# Substitutions in an Antibody Facing a Putative Oxidoreductase

Target, a putative oxidoreductase from Enterobacterales: MSDAIRVGLIGYGYASKTFHAPLIGGTPGMALTRVSSSEAGKVHADWPGVRVVSAAKDLLNDPDIELVVIATPNDTHFPLAKAALEAGKHVVVDKPFTVTLSQARELESLAKHCGRVLSVFHNRRWDSDFLTVRALINEGQLGGSVLL

Starting antibody, heavy and light chains, each numbered sequentially: VH: DVQLQESGPSLVKPSQTLSLTCSVTGDSITKGKWSWIRKFPGNRLEYMGFVSYEGKTHYNPSLKSRISITRDTSKNQYYLDLNSVTTEDTATYYCANGKLNYWGQGTLVTVSA VL: DIVLTQSPATLSVTPGNSVSLSCRASQSIQRVLHWYQQKSHESPRLLIKYANILESGIPSRFSGSGSGTDFTLSINSVETEDFGMYFCQQGFTINLTFGGGTKLEIK

Computed backbone of the complex, before any changes:
């Protein structure tokens, strides 16, 4: 079996520790391999094999990372998702997606242009959100896919 | 339903470039990742790298200065070039899909003067 | 690189008996560990993916277990067609690595 989809997680607060990290680690075909956090010890206590970086840009510039999950404060969602898509990454954003409708429309257009998956994590759809993202990435669609 | 077949020379002289072709049927190389793996005498397997559906590559760092994996989507083929070979590159070379659940039959390449 | 250490190097078994093969990773690879069989003059064949998921078409006498650094492939009631080489492979990093293999041979 080839490599799992290597996932980078930006932010390791309550939502990441409780929902995103366990869901990623529990999804066959995905692996949590990078976390951007100021608290490396907190991450390593849960995930000893994960590399921690302090700056999100170091995670986004890592060629080994294919999918980025953004679980930081809401006002960071747009700039981080935009940067991740421009870096050629598939993106999942914690709810809410963006602060404005204009930001949401720009990200939608960018994901389609870059041929990348863009999705919003919904706590009512837990496992199904990551299973759907996995399927779309593994199919390798050139036109991109947006799941809001 | 996916079939892969390696082709190329069975003997290469030291310092030359080893060039192999993988022909794929039953699937399109415009989807997924497409890999090269080799097996040395003594049964050691080494992952060499892949080319993706987007044309992006990953190479094993031990080979990075010598390896190139390319593709031709119109022929549904992808290629391995390994330059500056030595006798230590003698191995059976396999192509495989990105999931490594479909493999070619393998081709033995001997590097000898 | 992530090093996978397989033990034993050779395992002799009488058909009908059960065996277990070990693979140990140099660091945690979560569950991203796969098992292959390779018989003489054949290509590798995927048996188990993600530590414990049986590949389609593989007999149910094969099973896998483990996570983190310690993994086991089990063959319940070995059959004559099961003799050959067994490799583990990690897919946790982009640079995939294989174990050194275990040879399963007739006792």
């Amino acid at each position: 079996m080839s490599d799992a989809i290597r996932v980078g997680l930006i932010g390791y607060g309550y939502a990441s520790k409780t929902f995103h990290a366990p869901l990623i680690g529990g999804t066959p075909g995905m692996a949590l391999t990078r976390v951007s956090s100021s608290e490396a010890g907190k991450v390593h206590a849960d995930w000893p094999g994960v590399r921690v970086v302090s700056a999100a840009k170091d995670l986004l510039n890592d060629p080994d990372i294919e999918l980025v999950v953004i679980a930081t404060p809401n006002d960071t969602h747009f700039p981080l998702a935009k940067a991740a898509l421009e870096a050629g990454k598939h993106v999942v954003v914690d709810k809410p997606f963006t602060v404005t409708l204009s930001q949401a429309r720009e990200l939608e257009s960018l994901a389609k242009h870059c041929g990348r998956v863009l999705s919003v994590f919904h706590n009512r759809r837990w496992d199904s959100d990551f299973l759907t993202v996995r399927a779309l990435i593994n199919e390798g669609q050139l036109g991109g896919s947006v799941l809001l | 339903d996916v079939q892969l077949q390696e082709s190329g020379p069975s003997l290469v002289k030291p310092s030359q470039t080893l060039s192999l072709t993988c022909s794929v049927t039953g699937d399109s190389i415009t989807k997924g990742k497409w890999s090269w793996i080799r097996k040395f005498p003594g049964n050691r397997l080494e992952y060499m790298g892949f080319v993706s559906y987007e044309g992006k590559t990953h190479y094993n760092p031990s080979l990075k200065s010598r390896i190139s994996i390319t593709r031709d989507t119109s022929k549904n083929q992808y290629y391995l070039d390994l330059n500056s070979v030595t006798t230590e590159d003698t191995a059976t070379y396999y192509c495989a899909n990105g999931k490594l659940n479909y493999w070619g039959q393998g081709t033995l390449v001997t590097v000898s003067a | 690189d992530i090093v996978l250490t397989q033990s034993p190097a050779t395992l002799s078994v009488t058909p009908g008996n059960s065996v277990s093969l070990s693979c140990r990773a140099s660091q945690s690879i979560q569950r991203v560990l796969h098992w292959y069989q390779q018989k003489s003059h054949e290509s590798p064949r995927l048996l188990i993916k993600y530590a414990n998921i049986l590949e389609s078409g593989i007999p149910s006498r094969f099973s896998g277990s483990g996570s983190g650094t310690d993994f086991t492939l089990s063959i319940n009631s070995v059959e004559t067609e099961d003799f050959g080489m067994y490799f583990c492979q990690q897919g946790f990093t982009i640079n995939l690595t294989f174990g050194g293999g275990t040879k399963l041979e007739i006792k």

Every structure and every verdict on binding below is computed; none is measured in an experiment.

## Step 1: light-chain glycine 91 to lysine

Problem: Light-chain Gly91 sits in CDR-L3, the third variable loop, where its backbone hydrogen-bonds to the backbone of the target's Ala4. What does substituting lysine do to predicted binding?

Solution: Computed binding goes down sharply, and the starting antibody remains the current lead. The model finds no placement it trusts, so there are no new contacts to read. A long, positively charged side chain probably suits this spot poorly.

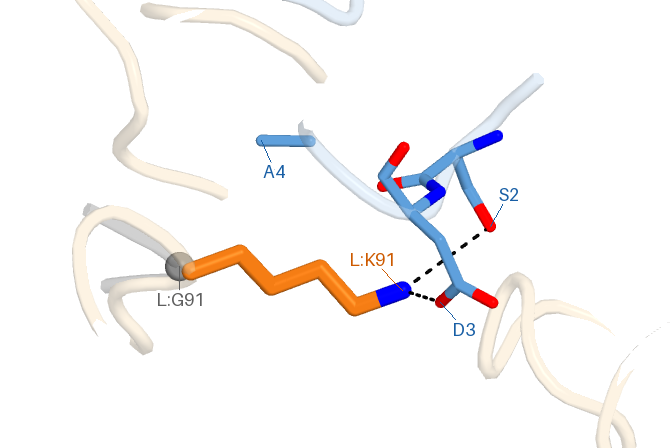
Close-up of light-chain glycine 91 to lysine, with the old side chain in gray, the new one in orange, and target residues Ser2, Asp3 and Ala4 in blue. In every panel, a dashed line is a polar contact in that particular model; the discussion ignores those that don't recur across predictions.

## Step 2: light-chain glutamine 89 to arginine

Problem: Also in CDR-L3, the side chain of light-chain Gln89 hydrogen-bonds to the backbone of the target's Met1. Can arginine stand in for it?

Solution: By the model, the variant is far less likely to bind, and the current lead is unchanged. Again the complex cannot be placed with confidence. Arginine is larger and charged where glutamine is neutral, which may be what the site refuses.

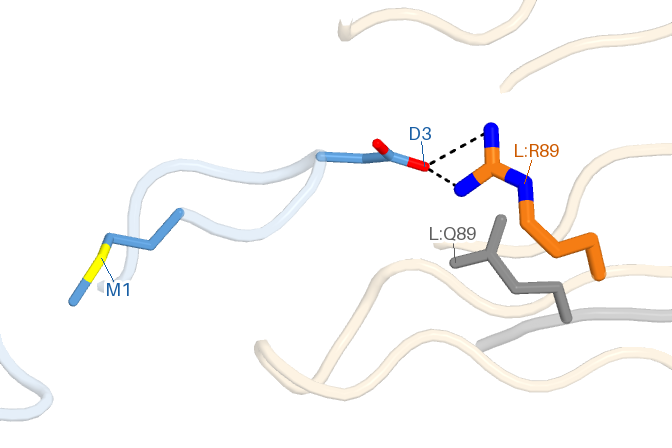
Close-up of light-chain glutamine 89 to arginine, with target residues Met1 and Asp3.

## Step 3: light-chain phenylalanine 92 to proline

Problem: Light-chain Phe92, near the middle of CDR-L3, rests its ring against the target's Ala31 and Thr33. How does proline fare here?

Solution: The substitution is predicted to be severely damaging, so Phe92 stays in the current lead. No reliable pose emerges. Proline is smaller and not aromatic, so it likely gives up much of the surface that phenylalanine offers.

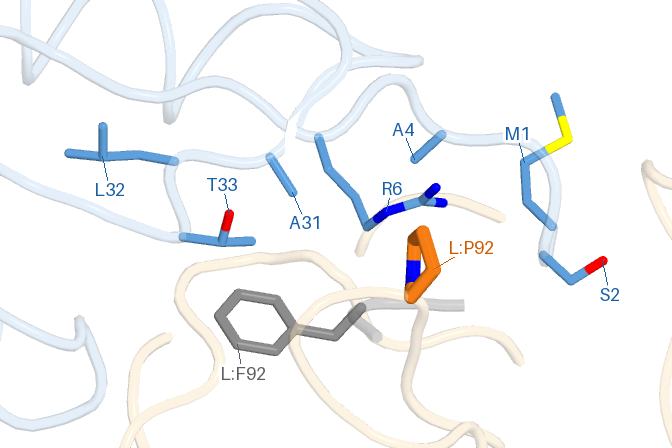
Close-up of light-chain phenylalanine 92 to proline, with target residues Met1, Ser2, Ala4, Arg6, Ala31, Leu32 and Thr33.

## Step 4: light-chain phenylalanine 92 to tryptophan

Problem: The same Phe92, touching Ala31 and Thr33 of the target, is now exchanged for a larger aromatic residue. Does tryptophan help or hurt?

Solution: Computed binding goes up, and Trp92 is carried forward in the current lead. It touches the same two target residues, while light-chain Tyr50 gains a hydrogen bond to the backbone of Gly29. Light-chain Ile94 loses its contact with Arg6. The broader aromatic surface plausibly accounts for the gain.

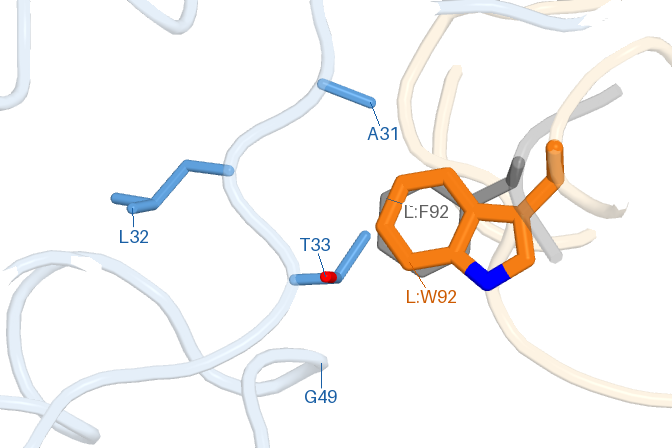
Close-up of light-chain phenylalanine 92 to tryptophan, with target residues Ala31, Leu32, Thr33 and Gly49.

## Step 5: light-chain threonine 93 to serine

Problem: Next to Trp92, light-chain Thr93 only grazes the target's Asp3 and Arg6. Does trimming it to serine matter?

Solution: Yes, according to the model: the variant is less likely to bind, and the current lead keeps Thr93. Serine makes the same light contacts with Asp3 and Arg6, so the contacts do not explain the drop.

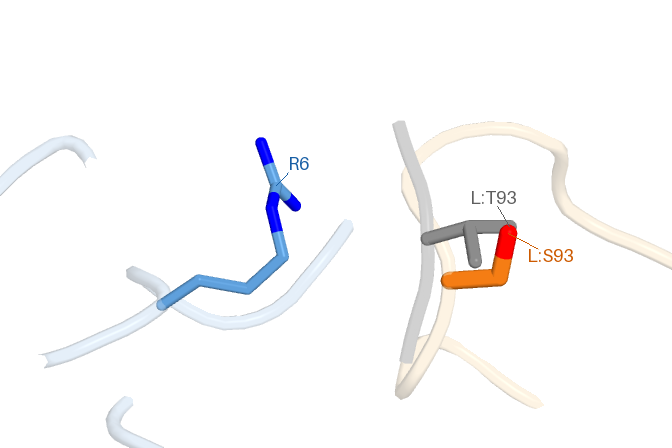
Close-up of light-chain threonine 93 to serine, with target residue Arg6.

## Step 6: light-chain leucine 96 to glutamine

Problem: At the far end of CDR-L3, light-chain Leu96 lies against the target's Ser2 and Asp3. Would a polar side chain of similar size do as well?

Solution: Glutamine is predicted to be damaging, and Leu96 stays in the current lead. The new side chain still touches both residues and even hydrogen-bonds to Ser2. Elsewhere, however, light-chain Gln89 loses its bond to the Met1 backbone and light-chain Val32 its contact with Ala4. Swapping a greasy side chain for a polar one may cost more than the added bond returns.

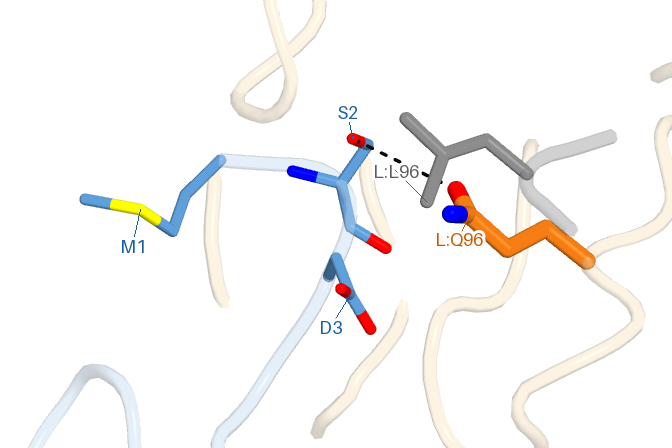
Close-up of light-chain leucine 96 to glutamine, with target residues Met1, Ser2 and Asp3.

## Step 7: light-chain glycine 91 to aspartate

Problem: Light-chain Gly91 still offers only its backbone, bonded to that of the target's Ala4. What if it gains a short, negatively charged side chain?

Solution: Aspartate is predicted to be tolerated, with computed binding about level; the current lead keeps Gly91. Asp91 touches Met1, Ser2 and Ala4, its side chain hydrogen-bonds to the backbones of Asp3 and Ala4, and its own backbone bonds to Arg6. Meanwhile heavy-chain Lys33 trades its salt bridge with Asp3 for one with Glu66, and heavy-chain Lys99 loses a backbone bond to Met1. Gains and losses may offset each other.

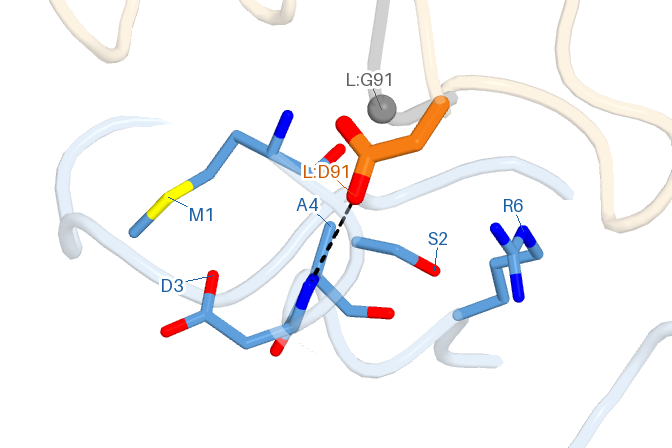
Close-up of light-chain glycine 91 to aspartate, with target residues Met1, Ser2, Asp3, Ala4 and Arg6.

## Step 8: light-chain tryptophan 92 to threonine

Problem: Light-chain Trp92 of the current lead covers the target's Ala31 and Thr33. Can a small, partly polar residue hold that place?

Solution: Computed binding falls steeply, leaving Trp92 in the current lead. The model offers no dependable pose for Thr92. Loss of the large aromatic surface is the likely reason.

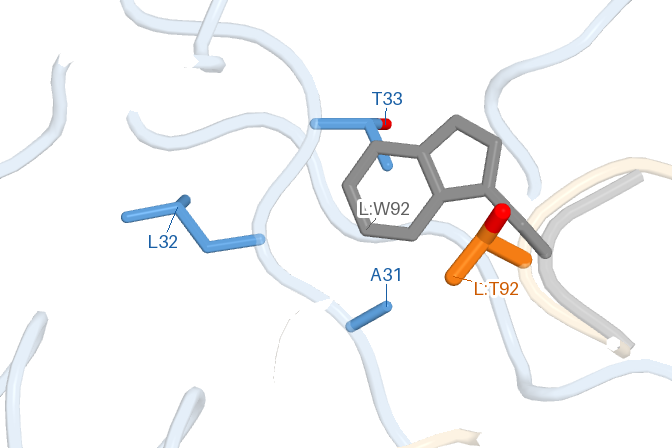
Close-up of light-chain tryptophan 92 to threonine, with target residues Ala31, Leu32 and Thr33.

## Step 9: light-chain glutamine 27 to asparagine, serine 28 to alanine and glycine 91 to aspartate

Problem: In CDR-L1, light-chain Gln27 has no steady contact with the target and Ser28 only brushes Gly49; in CDR-L3, Gly91 bonds through its backbone to Ala4. What do the three substitutions do together?

Solution: The trio is predicted to be advantageous, and all three enter the current lead. Asn27 hydrogen-bonds to the Gly49 backbone, Ala28 rests on Pro48, and Asp91 bonds to the backbones of Asp3 and Ala4. Aspartate alone made no clear difference on this same lead, so the gain seems to need at least one CDR-L1 change; which one remains unresolved.

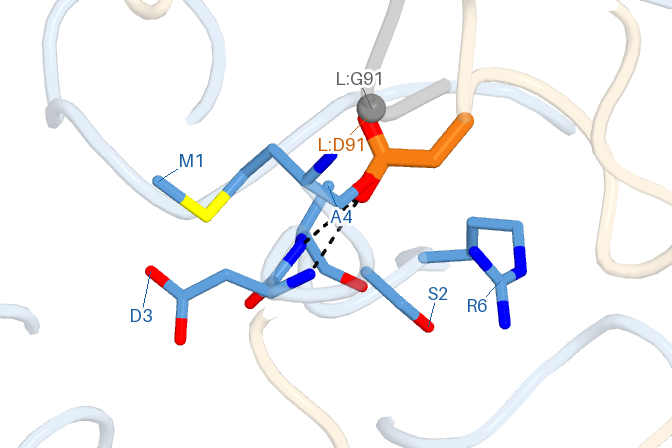
Close-up of light-chain glycine 91 to aspartate, with target residues Met1, Ser2, Asp3, Ala4 and Arg6.

## Step 10: heavy-chain glycine 98 to glutamate

Problem: In CDR-H3, the backbone of heavy-chain Gly98 hydrogen-bonds to the target's Ser2. Is there room for a negatively charged side chain?

Solution: The variant is less likely to bind, by the model, and Gly98 remains in the current lead. Glu98 keeps bonding to Ser2 through its backbone, but now lies against Asp3. Two negative charges brought close together may well repel.

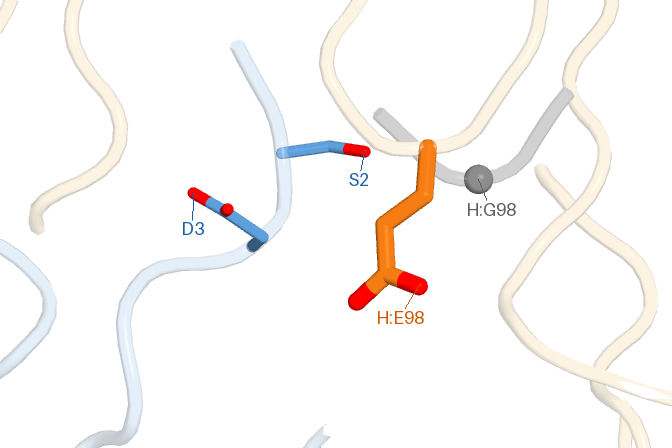
Close-up of heavy-chain glycine 98 to glutamate, with target residues Ser2 and Asp3.

## Step 11: heavy-chain leucine 100 to proline, light-chain valine 32 to alanine and isoleucine 94 to arginine

Problem: Heavy-chain Leu100 covers the target's Met1 and Ser2. Light-chain Val32 lightly meets Ala4 and Ala31, while light-chain Ile94 sits on Arg6 and Asp64 and bonds to Asp64 through its backbone. What follows when all three change?

Solution: Computed binding drops heavily, and none of the three is carried forward. The model cannot settle on a pose. Arginine 94 could repel the target's Arg6, but the substitutions came together, so no single one can be blamed.

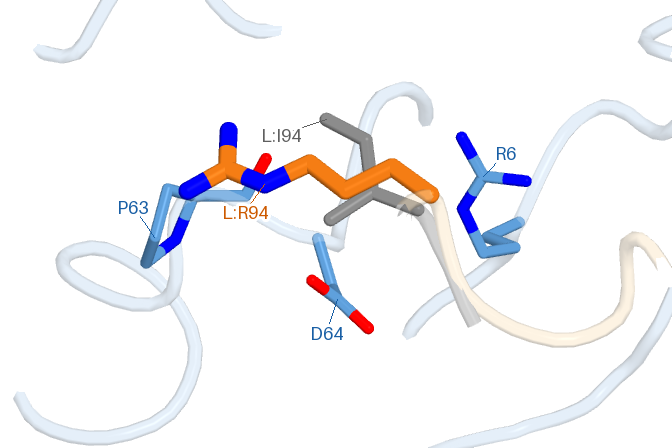
Close-up of light-chain isoleucine 94 to arginine, the variant laid onto the earlier design's pose, with target residues Arg6, Pro63 and Asp64.

## Step 12: light-chain threonine 93 to glutamine

Problem: Light-chain Thr93 now skims the target's Arg6 and Asp64. Does a longer polar side chain find more to hold?

Solution: Glutamine is predicted to be tolerated but brings no real change, so the current lead retains Thr93. Gln93 skims the same two residues, consistent with the flat result.

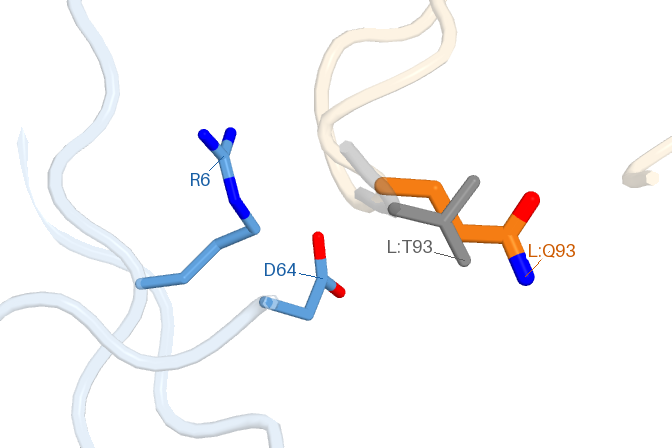
Close-up of light-chain threonine 93 to glutamine, with target residues Arg6 and Asp64.

## Step 13: light-chain lysine 49 to phenylalanine

Problem: Light-chain Lys49, a framework residue just outside the variable loops, lies against the target's Met1. Would an aromatic ring make a better partner for methionine?

Solution: The substitution is predicted to be strongly damaging, and Lys49 stays in the current lead. Phe49 still touches Met1, but light-chain His34 no longer does, and light-chain Asn27 loses its bond to the Gly49 backbone. Other contacts appear, including a salt bridge from heavy-chain Lys33 to Asp3, so the contacts do not clearly explain so large a fall.

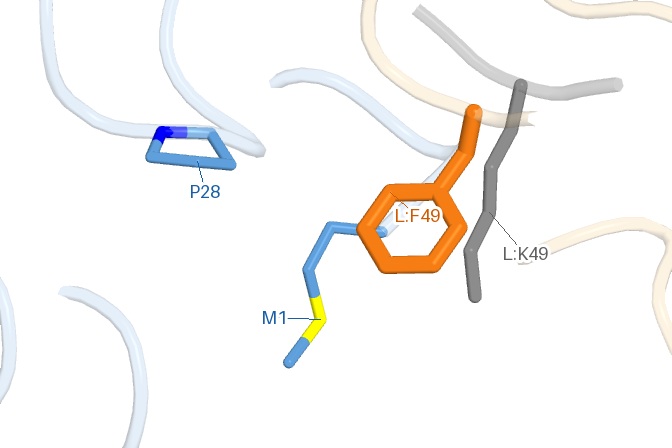
Close-up of light-chain lysine 49 to phenylalanine, with target residues Met1 and Pro28.

## Step 14: light-chain threonine 93 to serine

Problem: Serine returns at light-chain position 93, this time beside Asn27, Ala28 and Asp91. Thr93 grazes Arg6 and Asp64. Is the answer the same as before?

Solution: No; computed binding now goes up, and Ser93 joins the current lead. Its own light contacts are unchanged. Elsewhere, the heavy-chain backbone gains bonds from Gly98 to Ser2 and from Lys99 to Met1, while Lys99 gives up one to Ser2. The verdict evidently depends on the surrounding residues, though the contacts do not show why.

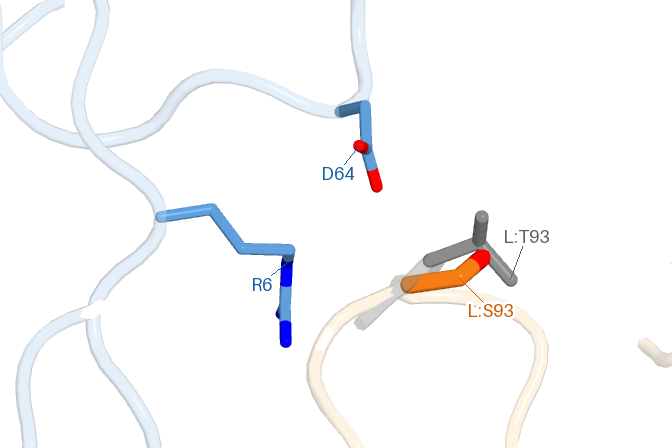
Close-up of light-chain threonine 93 to serine, with target residues Arg6 and Asp64.

## Step 15: heavy-chain lysine 99 to asparagine and leucine 100 to tyrosine, light-chain alanine 28 to serine

Problem: Heavy-chain Lys99 lies on the target's Met1 and bonds to its backbone, heavy-chain Leu100 covers Met1 and Ser2, and light-chain Ala28 rests on Pro48. Can all three be replaced?

Solution: By the model, this version is far less likely to bind, and the current lead stands. Asn99 makes only faint contacts, Tyr100 has no steady one, and Ser28 merely brushes Gly49. Bonds from heavy-chain Gly98 to Ser2 and light-chain Gln89 to Met1 also vanish. Lost contact at the target's first residues probably matters, but the individual shares are unknown.

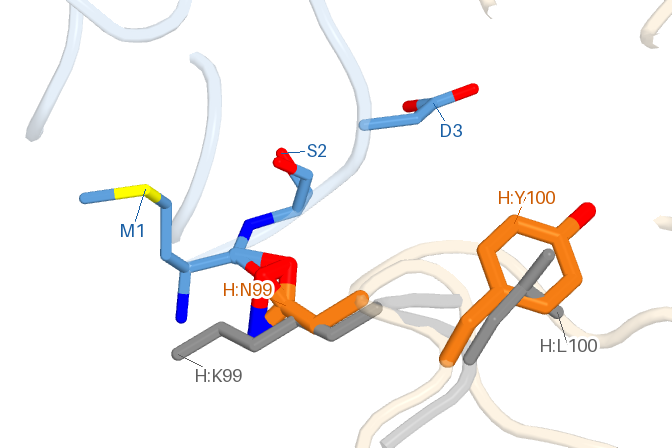
Close-up of heavy-chain lysine 99 to asparagine and leucine 100 to tyrosine, with target residues Met1, Ser2 and Asp3.

## Step 16: light-chain valine 32 to phenylalanine

Problem: In CDR-L1, light-chain Val32 touches the target's Ala31. Does a bigger greasy side chain improve the fit?

Solution: Computed binding goes down by a wide margin, and Val32 stays in the current lead. Phe32 reaches Ala4, Met30 and Ala31, yet light-chain Tyr50 and Ile53 both lose Pro28, and Trp92 loses its bond to the Leu32 backbone. The added bulk probably disturbs its neighbors.

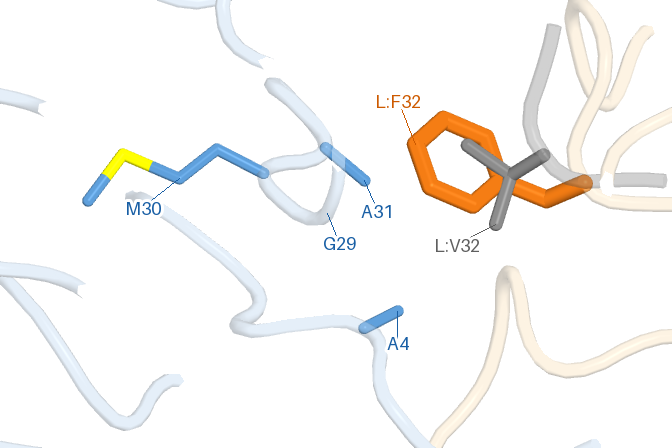
Close-up of light-chain valine 32 to phenylalanine, with target residues Ala4, Gly29, Met30 and Ala31.

## Step 17: heavy-chain serine 35 to tyrosine

Problem: Heavy-chain Ser35, in CDR-H1, barely meets the target's Ser2. Does a large side chain that can also hydrogen-bond add anything?

Solution: Tyrosine is predicted to be tolerated, with no clear shift, so the current lead keeps Ser35. Tyr35 touches and hydrogen-bonds to Ser2, but light-chain Asp91 loses its contacts with Met1 and Ala4, which may cancel the benefit.

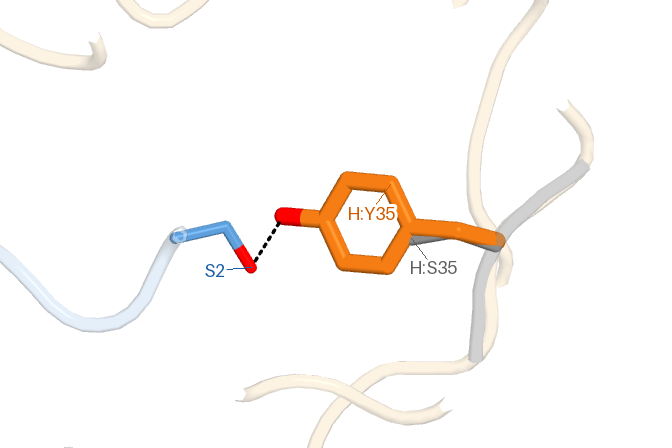
Close-up of heavy-chain serine 35 to tyrosine, with target residue Ser2.

## The overall best design

The best design is the lead from step 14. It carries five light-chain substitutions: Asn27, Ala28, Asp91, Trp92 and Ser93. It is predicted to bind far better than the starting antibody.

Final antibody, heavy and light chains: VH: DVQLQESGPSLVKPSQTLSLTCSVTGDSITKGKWSWIRKFPGNRLEYMGFVSYEGKTHYNPSLKSRISITRDTSKNQYYLDLNSVTTEDTATYYCANGKLNYWGQGTLVTVSA VL: DIVLTQSPATLSVTPGNSVSLSCRASNAIQRVLHWYQQKSHESPRLLIKYANILESGIPSRFSGSGSGTDFTLSINSVETEDFGMYFCQQDWSINLTFGGGTKLEIK

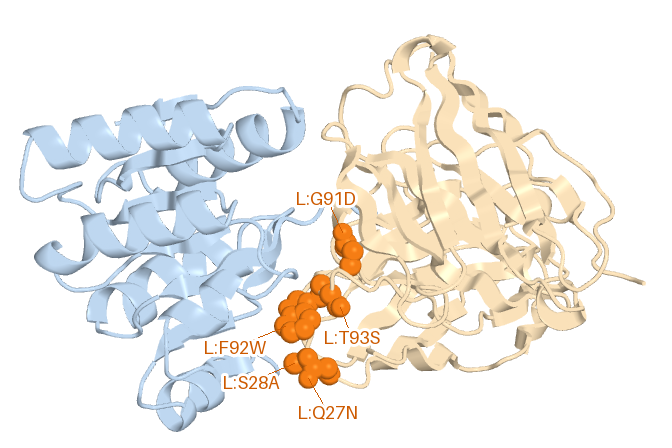
The whole final complex, with the target in pale blue, the binder in pale orange, and side chains that differ from the start as orange spheres.

## What this target wants from a binder

The predictions favor a broad aromatic side chain at light-chain position 92, against the target's Ala31 and Thr33: tryptophan beats phenylalanine, while proline and threonine fail badly. Nearby, light-chain position 32 favors modest valine over bulky phenylalanine.

Around the target's first residues, they favor neutral glutamine at light-chain 89 over arginine, greasy leucine at 96 over glutamine, and lysine at 49 over phenylalanine. Position 91 accepts aspartate but not lysine. Aspartate's value beyond that is uncertain, because it helps only alongside Asn27 and Ala28. Position 93 depends on context: serine hurts in one background and helps in another, so it merits retesting whenever its neighbors change.

On the heavy chain, glycine 98 is favored over glutamate, which meets Asp3. Lys99 and Leu100 also contact the first residues, but they change only in groups, so their separate worth is unproven. Lys33 pairs with acidic Asp3 or Glu66, and Glu54 with Arg116; these charge pairings look sensible to keep, though no step tests them.

In short, the predictions favor matching shape and charge over simply adding contacts: a new hydrogen bond or a larger side chain can still accompany weaker computed binding.